# Computed minibinder candidates against a PaaI family thioesterase

The target, a PaaI family thioesterase, poses a mixed chemical problem: its chosen surface sets apolar side chains from neighbouring strands beside a cluster of arginines. A binder must cover the first while offering suitable partners to the second. Every structure and every binding outcome below was computed; nothing was measured.

Target sequence: MSTATSVADNDIPAGFHPLEQGGPYFQALGPVYAKRQPDGTALMGLRIEAKHTNMLGVTHGGMLATLADSALGMNVSMLRQPRQHLVTVSLSVDYLSAAQPGDWLEAHVTVRRQGRQLAFAECLLRVGERVMLRASGVFSVTGRPRHIG

Starting minibinder sequence: SEAFDLGEFVFEIIDTAEEEGVDLNDKKEASKRFYAFAKDIKKKEYPELDEDKVDRAMEKLFSEGGLIFKLDVSKPGDQLKILNEVREIAAN

Computed backbone of the complex, before any changes:
């Protein structure tokens, strides 16, 4: 158990490392972190701050959707060999509970199918055991050789 | 959701047909093979999908007059056309 990095108020949970990728829109949510899982997927996490809240002081639904989309895409992409460019073609989101500033938010992804045309994945955003959001995403695989048809 | 699962099912059929080298220029034979793949895939991986919705999706997409023969599944816009048909079927 690491004692150096995981228990202070602003500390990031053990095993999470900064993400420096994702483009300027995604980085505006930052800092964002990732942790590799034994099953080959990666968790994506962030500490919710005041900048992530709406007028009511709760976490903005659009921010949650952006994190979900990014986590889904990252996991689909990183599990493909070779890596291929992906485009989101569908994102469906159910908002289940509110998250607050100070919460450590984690995206947990299950990749359902890595297809030739599309990839299908699902995601839960959690604070501890509470589920804030459930999402499903469909991603088009770009740059692949085409089905004759 | 049912729309998500039906979409996954449909695209697994498409992927299987590509892997098996199905020739879309022979619409009758291709359609026959799509239906054969669908039967196996549904039984093995999607036993809980509504059979009426599967039948309607197969007719709309993979019959001899089906949408699969009128588009290019490599293009995101055409992928979305298929997904939208699936969503309408799942909702009704």
């Amino acid at each position: 158990m690491s004692t150096a990095t995981s228990v202070a108020d602003n500390d990031i949970p053990a095993g999470f490392h900064p993400l420096e990728q994702g483009g300027p829109y995604f980085q505006a949510l930052g800092p964002v972190y990732a942790k590799r899982q034994p099953d080959g997927t990666a968790l994506m996490g962030l500490r919710i701050e005041a900048k992530h809240t709406n007028m009511l002081g709760v976490t903005h639904g659009g921010m949650l959707a952006t994190l979900a989309d990014s986590a889904l895409g990252m996991n689909v992409s990183m599990l493909r060999q070779p890596r291929q460019h992906l485009v989101t073609v569908s994102l469906s989101v159910d908002y289940l509970s509110a998250a607050q500033p100070g919460d450590w938010l984690e995206a947990h992804v299950t990749v359902r199918r890595q297809g030739r045309q599309l990839a299908f994945a699902e995601c839960l955003l959690r604070v501890g055991e509470r589920v804030m959001l459930r999402a499903s995403g469909v991603f088009s695989v770009t740059g692949r050789p085409r089905h004759i048809g | 959701s049912e729309a998500f699962d039906l979409g996954e099912f449909v695209f697994e059929i498409i992927d299987t047909a590509e892997e098996e080298g199905v020739d879309l220029n022979d619409k009758k034979e291709a359609s026959k093979r799509f239906y054969a793949f669908a039967k196996d895939i549904k039984k093995k991986e999607y036993p809980e999908l509504d059979e009426d919705k599967v039948d309607r999706a197969m007719e709309k997409l993979f019959s001899e007059g089906g949408l699969i023969f009128k588009l290019d599944v490599s293009k995101p816009g055409d992928q979305l056309k298929i997904l939208n048909e699936v969503r309408e079927i799942a909702a009704n």

On the target, V89, L118, F120 and V138 supply apolar surface, R112, R113 and R116 supply positive charge, and S90, Q117 and S140 offer polar groups. The 92-residue starting binder met this site with helix 1 and helix 4. In helix 1, F4 and F11 covered F120, while D5, E8, E12, D15 and E18 formed salt bridges with the arginines. In helix 4, L83 and Q79 lay against L118. This design was the first lead.

## L83F

The first candidate carried one mutation in helix 4 of the binder. L83 had rested against target L118. Computed binding was essentially unchanged, so the starting design stayed the current lead. In the model, F83 left L118 and touched S90 and V138 instead, while binder Q79 gained contact with Q117. Phenylalanine is also apolar, so one apolar contact was probably traded for another.

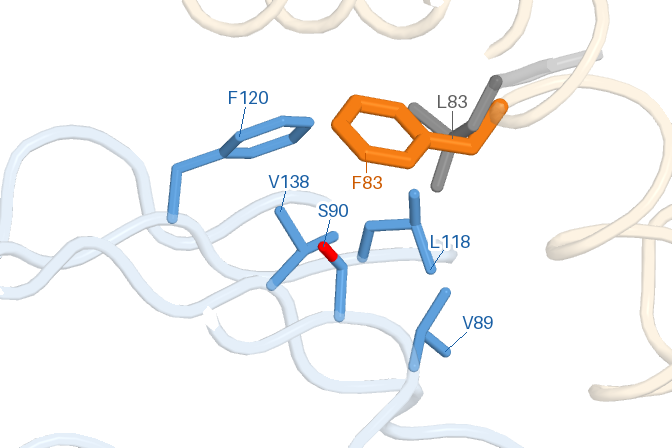
Close-up of L83F near target residues V89, S90, L118, F120 and V138, with the old side chain gray, the new one orange and the target blue. In every panel, a dashed line is a polar contact in that particular model; the text counts only contacts that most of the models share.

## P76I

P76, at helix 4 of the binder, had touched only S140 of the target. With P76I, the candidate is expected to be a stronger binder, and it became the current lead. I76 kept S140 and added V87 and V89, and binder L80 also reached V89. The likely reason is added apolar contact with the two valines.

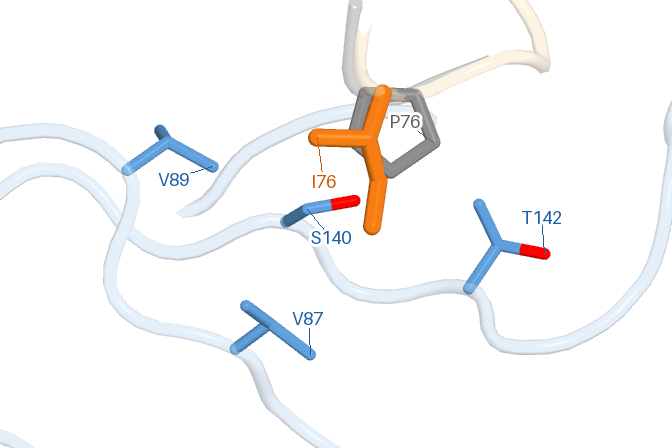
Close-up of P76I near target residues V87, V89, S140 and T142.

## L83K

This candidate returned to binder position 83, where the lead's leucine lay against L118. The modelled interaction got weaker, and the mutation was dropped. K83 touched S90 but no longer L118. A charged side chain probably suits this partly apolar patch less well than leucine does.

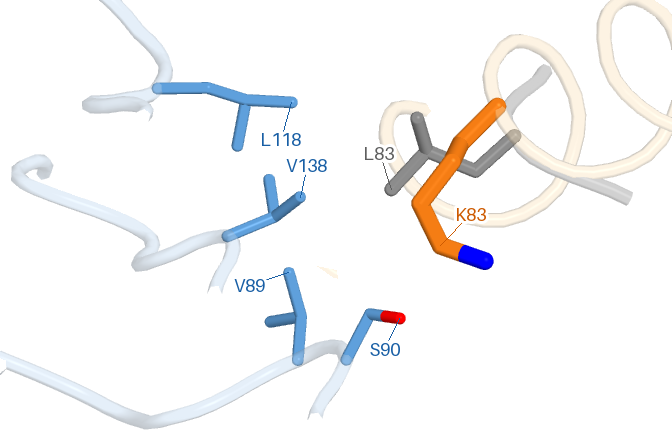
Close-up of L83K near target residues V89, S90, L118 and V138.

## E8M/F11W

Two helix 1 mutations came together. E8 had formed a salt bridge with R112 and touched R113 and F120; F11 had covered Q117, L118 and F120. Computed binding went up, and the pair was carried forward. M8 lay against R112, R113 and F120 without the charge pairing, and W11 kept all three of the partners of F11. Elsewhere, binder E19 lost its salt bridge with R116. Apolar contact from M8 may compensate for the lost charges, but this candidate cannot divide the gain between its mutations.

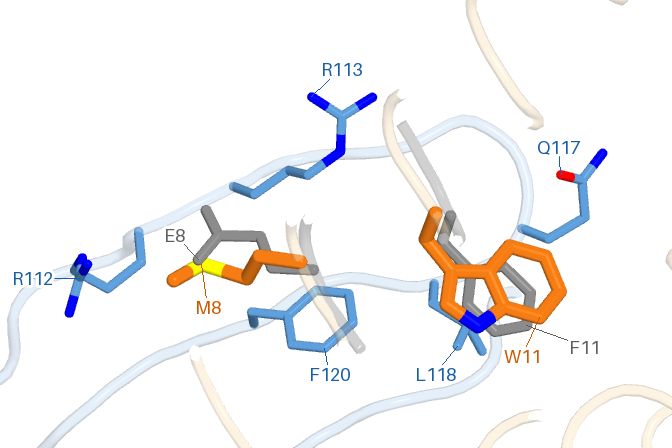
Close-up of E8M and F11W near target residues R112, R113, Q117, L118 and F120.

## G7D/M8A/Q79R/L80R

Four mutations spanned both binding helices. In the lead, G7 only grazed F120, M8 touched R112, R113 and F120, Q79 lay on L118 and hydrogen-bonded to S140, and L80 met V89. The candidate is expected to be a much weaker binder, and the lead was kept. D7 and A8 both touched F120, but A8 lost the two arginines. R79 kept its earlier contacts and added Q117, with hydrogen bonds to the backbone of Q117 and V141; R80 still met V89. Extra hydrogen bonds did not rescue the group, perhaps because charges now sat beside apolar residues.

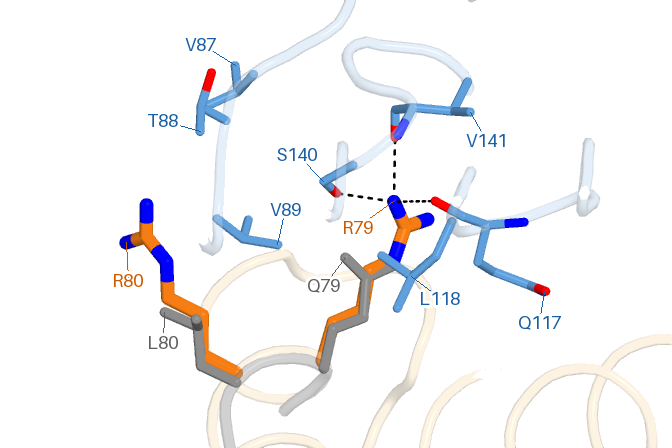
Close-up of Q79R and L80R near target residues V87, T88, V89, Q117, L118, S140 and V141.

## F4L/I14K/D72I/R87Y

F4 had the broadest reach of these four binder residues, touching R112, F120, A121, E122, S136 and V138. I14 grazed Q117, D72 had no steady target contact, and R87 hydrogen-bonded to S90. Computed binding went down sharply, leaving the lead in place. L4 retained only F120, E122 and S136. K14 gained a hydrogen bond to Q117, Y87 kept the one to S90, and I72 still made no steady contact. The smaller, non-aromatic leucine is a plausible contributor, though the group does not isolate it.

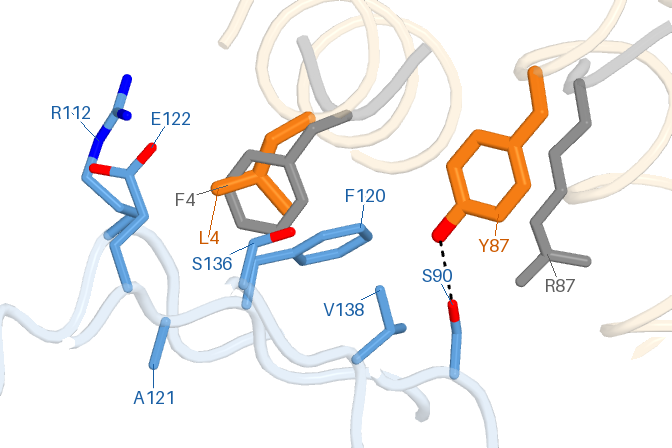
Close-up of F4L and R87Y near target residues S90, R112, F120, A121, E122, S136 and V138.

## D5E/A17L/K39E/S74T

D5 had paired with R112. A17 and K39 made no steady target contact, and S74 only brushed Q117. Together, these mutations raised computed binding, and all four entered the current lead. E5 kept the salt bridge but also sat near E122, which carries the same charge. The other three positions showed no real change in contact, and binder E18 lost a hydrogen bond to Q117. The contacts therefore do not explain the gain, and no single mutation can claim it.

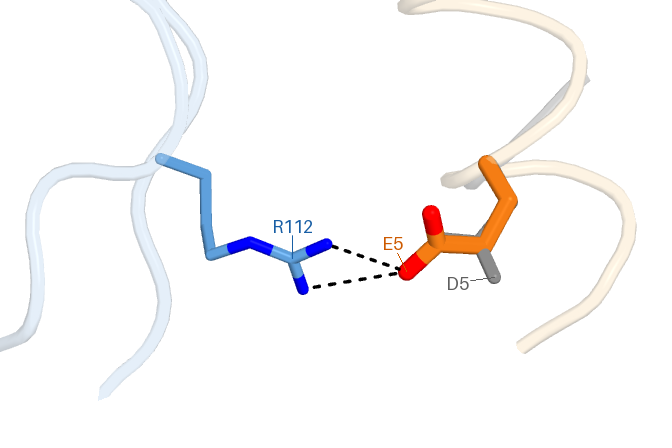
Close-up of D5E near target residue R112.

## M8W

M8 of the lead touched R112, R113 and F120. Replacing it with tryptophan made the modelled interaction much weaker, so M8 was retained. W8 kept R112 and F120 but lost R113. Around it, binder E5 lost its salt bridge with R112, and F4 gave up R112 while gaining G137. The larger ring probably disturbed neighbouring contacts that methionine had allowed.

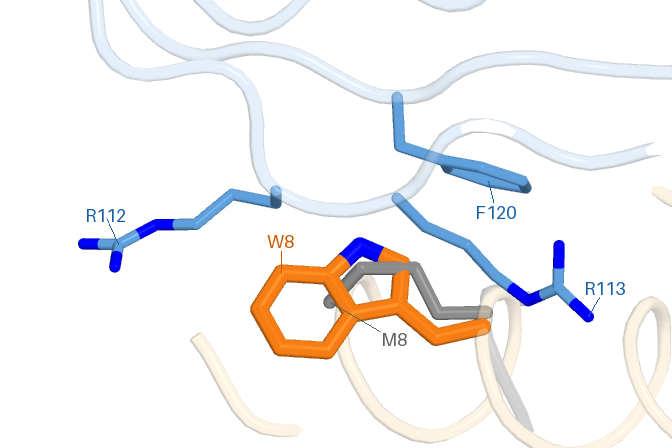
Close-up of M8W near target residues R112, R113 and F120.

## F4L/D15S/E18D/I76H

Here F4 again started with its six target contacts. D15 formed a salt bridge with R113 and a hydrogen bond to the backbone of R116, E18 paired with R116, and I76 touched S140. The candidate is expected to be a far weaker binder, and none of its mutations was kept. L4 covered only F120, E122 and S136, while S15 barely met R113. D18 kept its salt bridge and added a hydrogen bond to Q117; H76 moved to V89. Lost apolar and charged contacts may both contribute, in proportions this group cannot reveal.

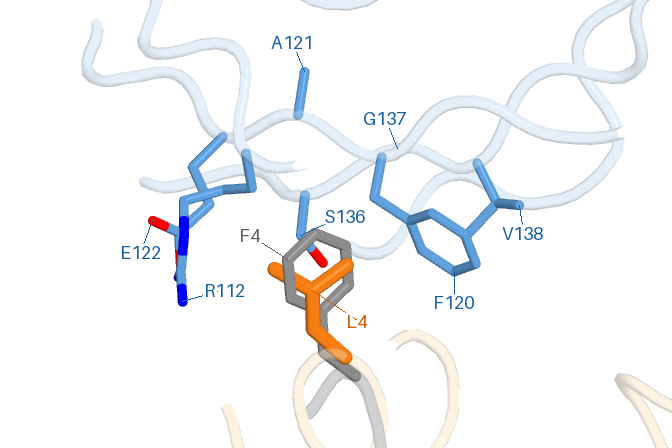
Close-up of F4L near target residues R112, F120, A121, E122, S136, G137 and V138.

## E18D

Tested alone, this mutation shortened an acidic side chain that had touched R116 and formed a salt bridge with it. Computed binding barely moved, and the lead kept E18. D18 still touched R116, but the salt bridge was absent from the model. Retaining the negative charge near an arginine may be why so little changed.

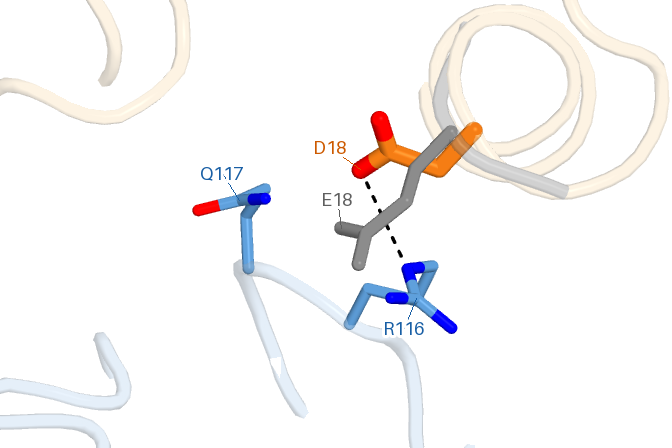
Close-up of E18D near target residues R116 and Q117.

## D15S

D15 had joined R113 by a salt bridge, hydrogen-bonded to the backbone of R116 and touched that residue. As a single mutation, D15S gave weaker computed binding, so D15 stayed in the lead. S15 merely brushed R113. Binder M8 also lost R113, although I76 gained V89. Neutral serine cannot replace aspartate's charge pairing, which probably accounts for some of the loss.

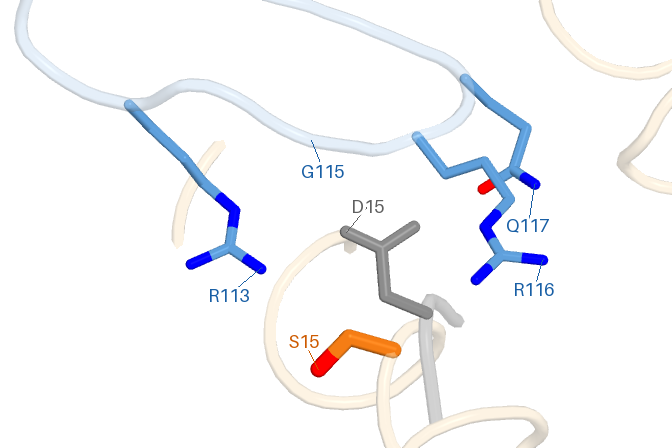
Close-up of D15S near target residues R113, G115, R116 and Q117.

## F4L/W11F

This pair changed two apolar residues of helix 1: F4, with its six target contacts, and W11, which covered Q117, L118 and F120. The modelled interaction got weaker, and the lead was unchanged. L4 again lost R112, A121 and V138, whereas F11 kept all the partners of W11. Binder E18 gained a hydrogen bond to Q117. The contacts point towards position 4 as the likelier source of the loss, without proving it.

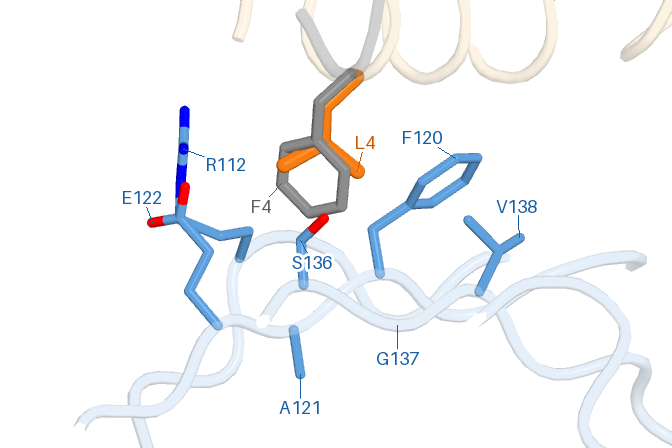
Close-up of F4L near target residues R112, F120, A121, E122, S136, G137 and V138.

## W11F/E18D

W11 touched Q117, L118 and F120, and E18 paired with R116. Changing both left computed binding about level with the lead, which was retained. F11 met the same three residues, while D18 touched R116 without the salt bridge. Both replacements preserved the character of the originals, one aromatic and one acidic, which may explain the small effect.

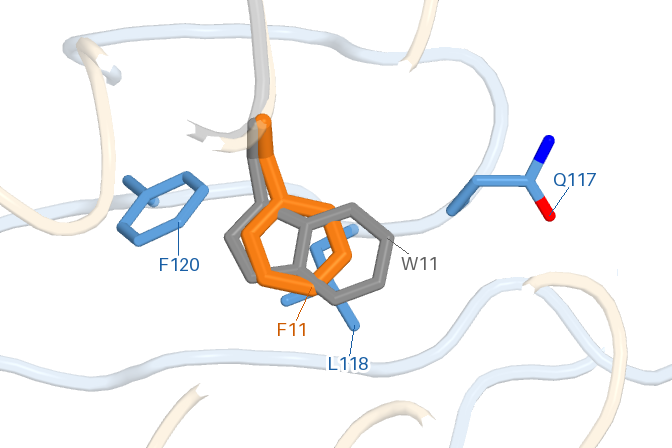
Close-up of W11F near target residues Q117, L118 and F120.

## Q79H

Q79 lay against L118 and hydrogen-bonded to S140. With histidine there, the candidate is expected to be a weaker binder, and Q79 was kept. H79 preserved both interactions and even added contact with Q117. The listed contacts do not explain the loss.

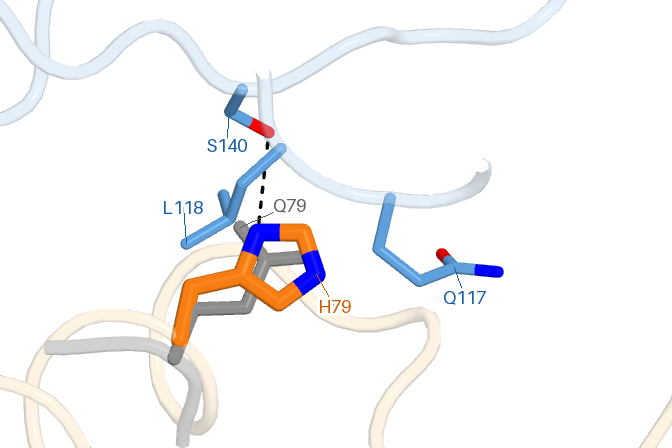
Close-up of Q79H near target residues Q117, L118 and S140.

## F4H/G7V/D15Y/Q79I

These mutations replaced F4 with its six contacts, G7 that grazed F120, D15 with its links to R113 and R116, and Q79 with its contacts to L118 and S140. Computed binding fell heavily, and the lead stood. The model gave no reliable placement of this binder, so new contacts cannot be described or the loss assigned to one mutation.

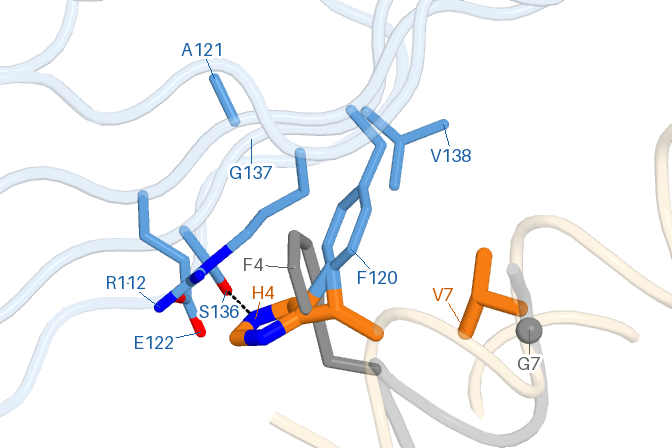
Close-up of F4H and G7V near target residues R112, F120, A121, E122, S136, G137 and V138.

## The selected design

The overall best was the lead carrying D5E, E8M, F11W, A17L, K39E, S74T and P76I. It is expected to be a far stronger binder than the starting design, and its interface was modelled with confidence.

Selected minibinder sequence: SEAFELGMFVWEIIDTLEEEGVDLNDKKEASKRFYAFAEDIKKKEYPELDEDKVDRAMEKLFSEGGLIFKLDVTKIGDQLKILNEVREIAAN

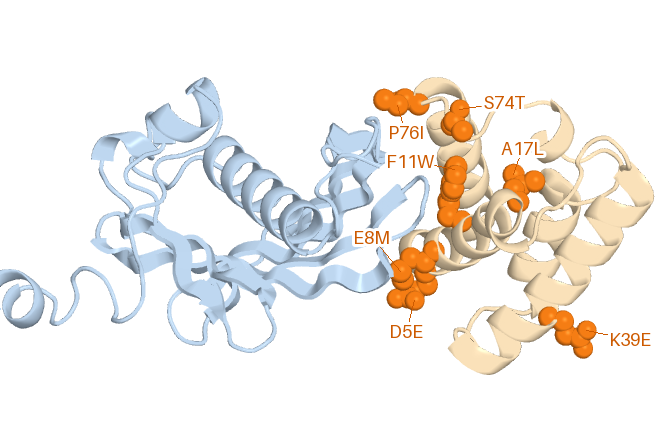
The whole final complex, with the target pale blue, the binder pale orange and the side chains that differ from the start shown as orange spheres.

## What this target wants from a binder

The predictions favor a helix 1 that combines apolar cover with negative charge. Position 4 appears to need phenylalanine for its broad contact around F120; leucine and histidine appeared only in weaker groups, so the evidence is suggestive. Position 8 favors methionine over tryptophan, while alanine was tried only in a group. Position 11 accepts either phenylalanine or tryptophan, with little sign of a preference.

Near the arginines, position 15 should stay acidic: serine alone weakened computed binding. Position 18 tolerates aspartate or glutamate. Position 5 paired with R112 as either acid, but the benefit of glutamate was never isolated. E12 and E19 also pair with R113 and R116 in the selected model, though neither was varied.

In helix 4, isoleucine is preferred to proline at position 76, although its valine contacts were not constant across later models. Position 83 suits leucine or phenylalanine, not lysine. Glutamine is the safest choice at 79, since histidine alone was worse. What to avoid, on this evidence, is lost charge at 15, excess bulk at 8 and positive charge at 83; arginine at 80 is also suspect, but was tested only alongside other mutations.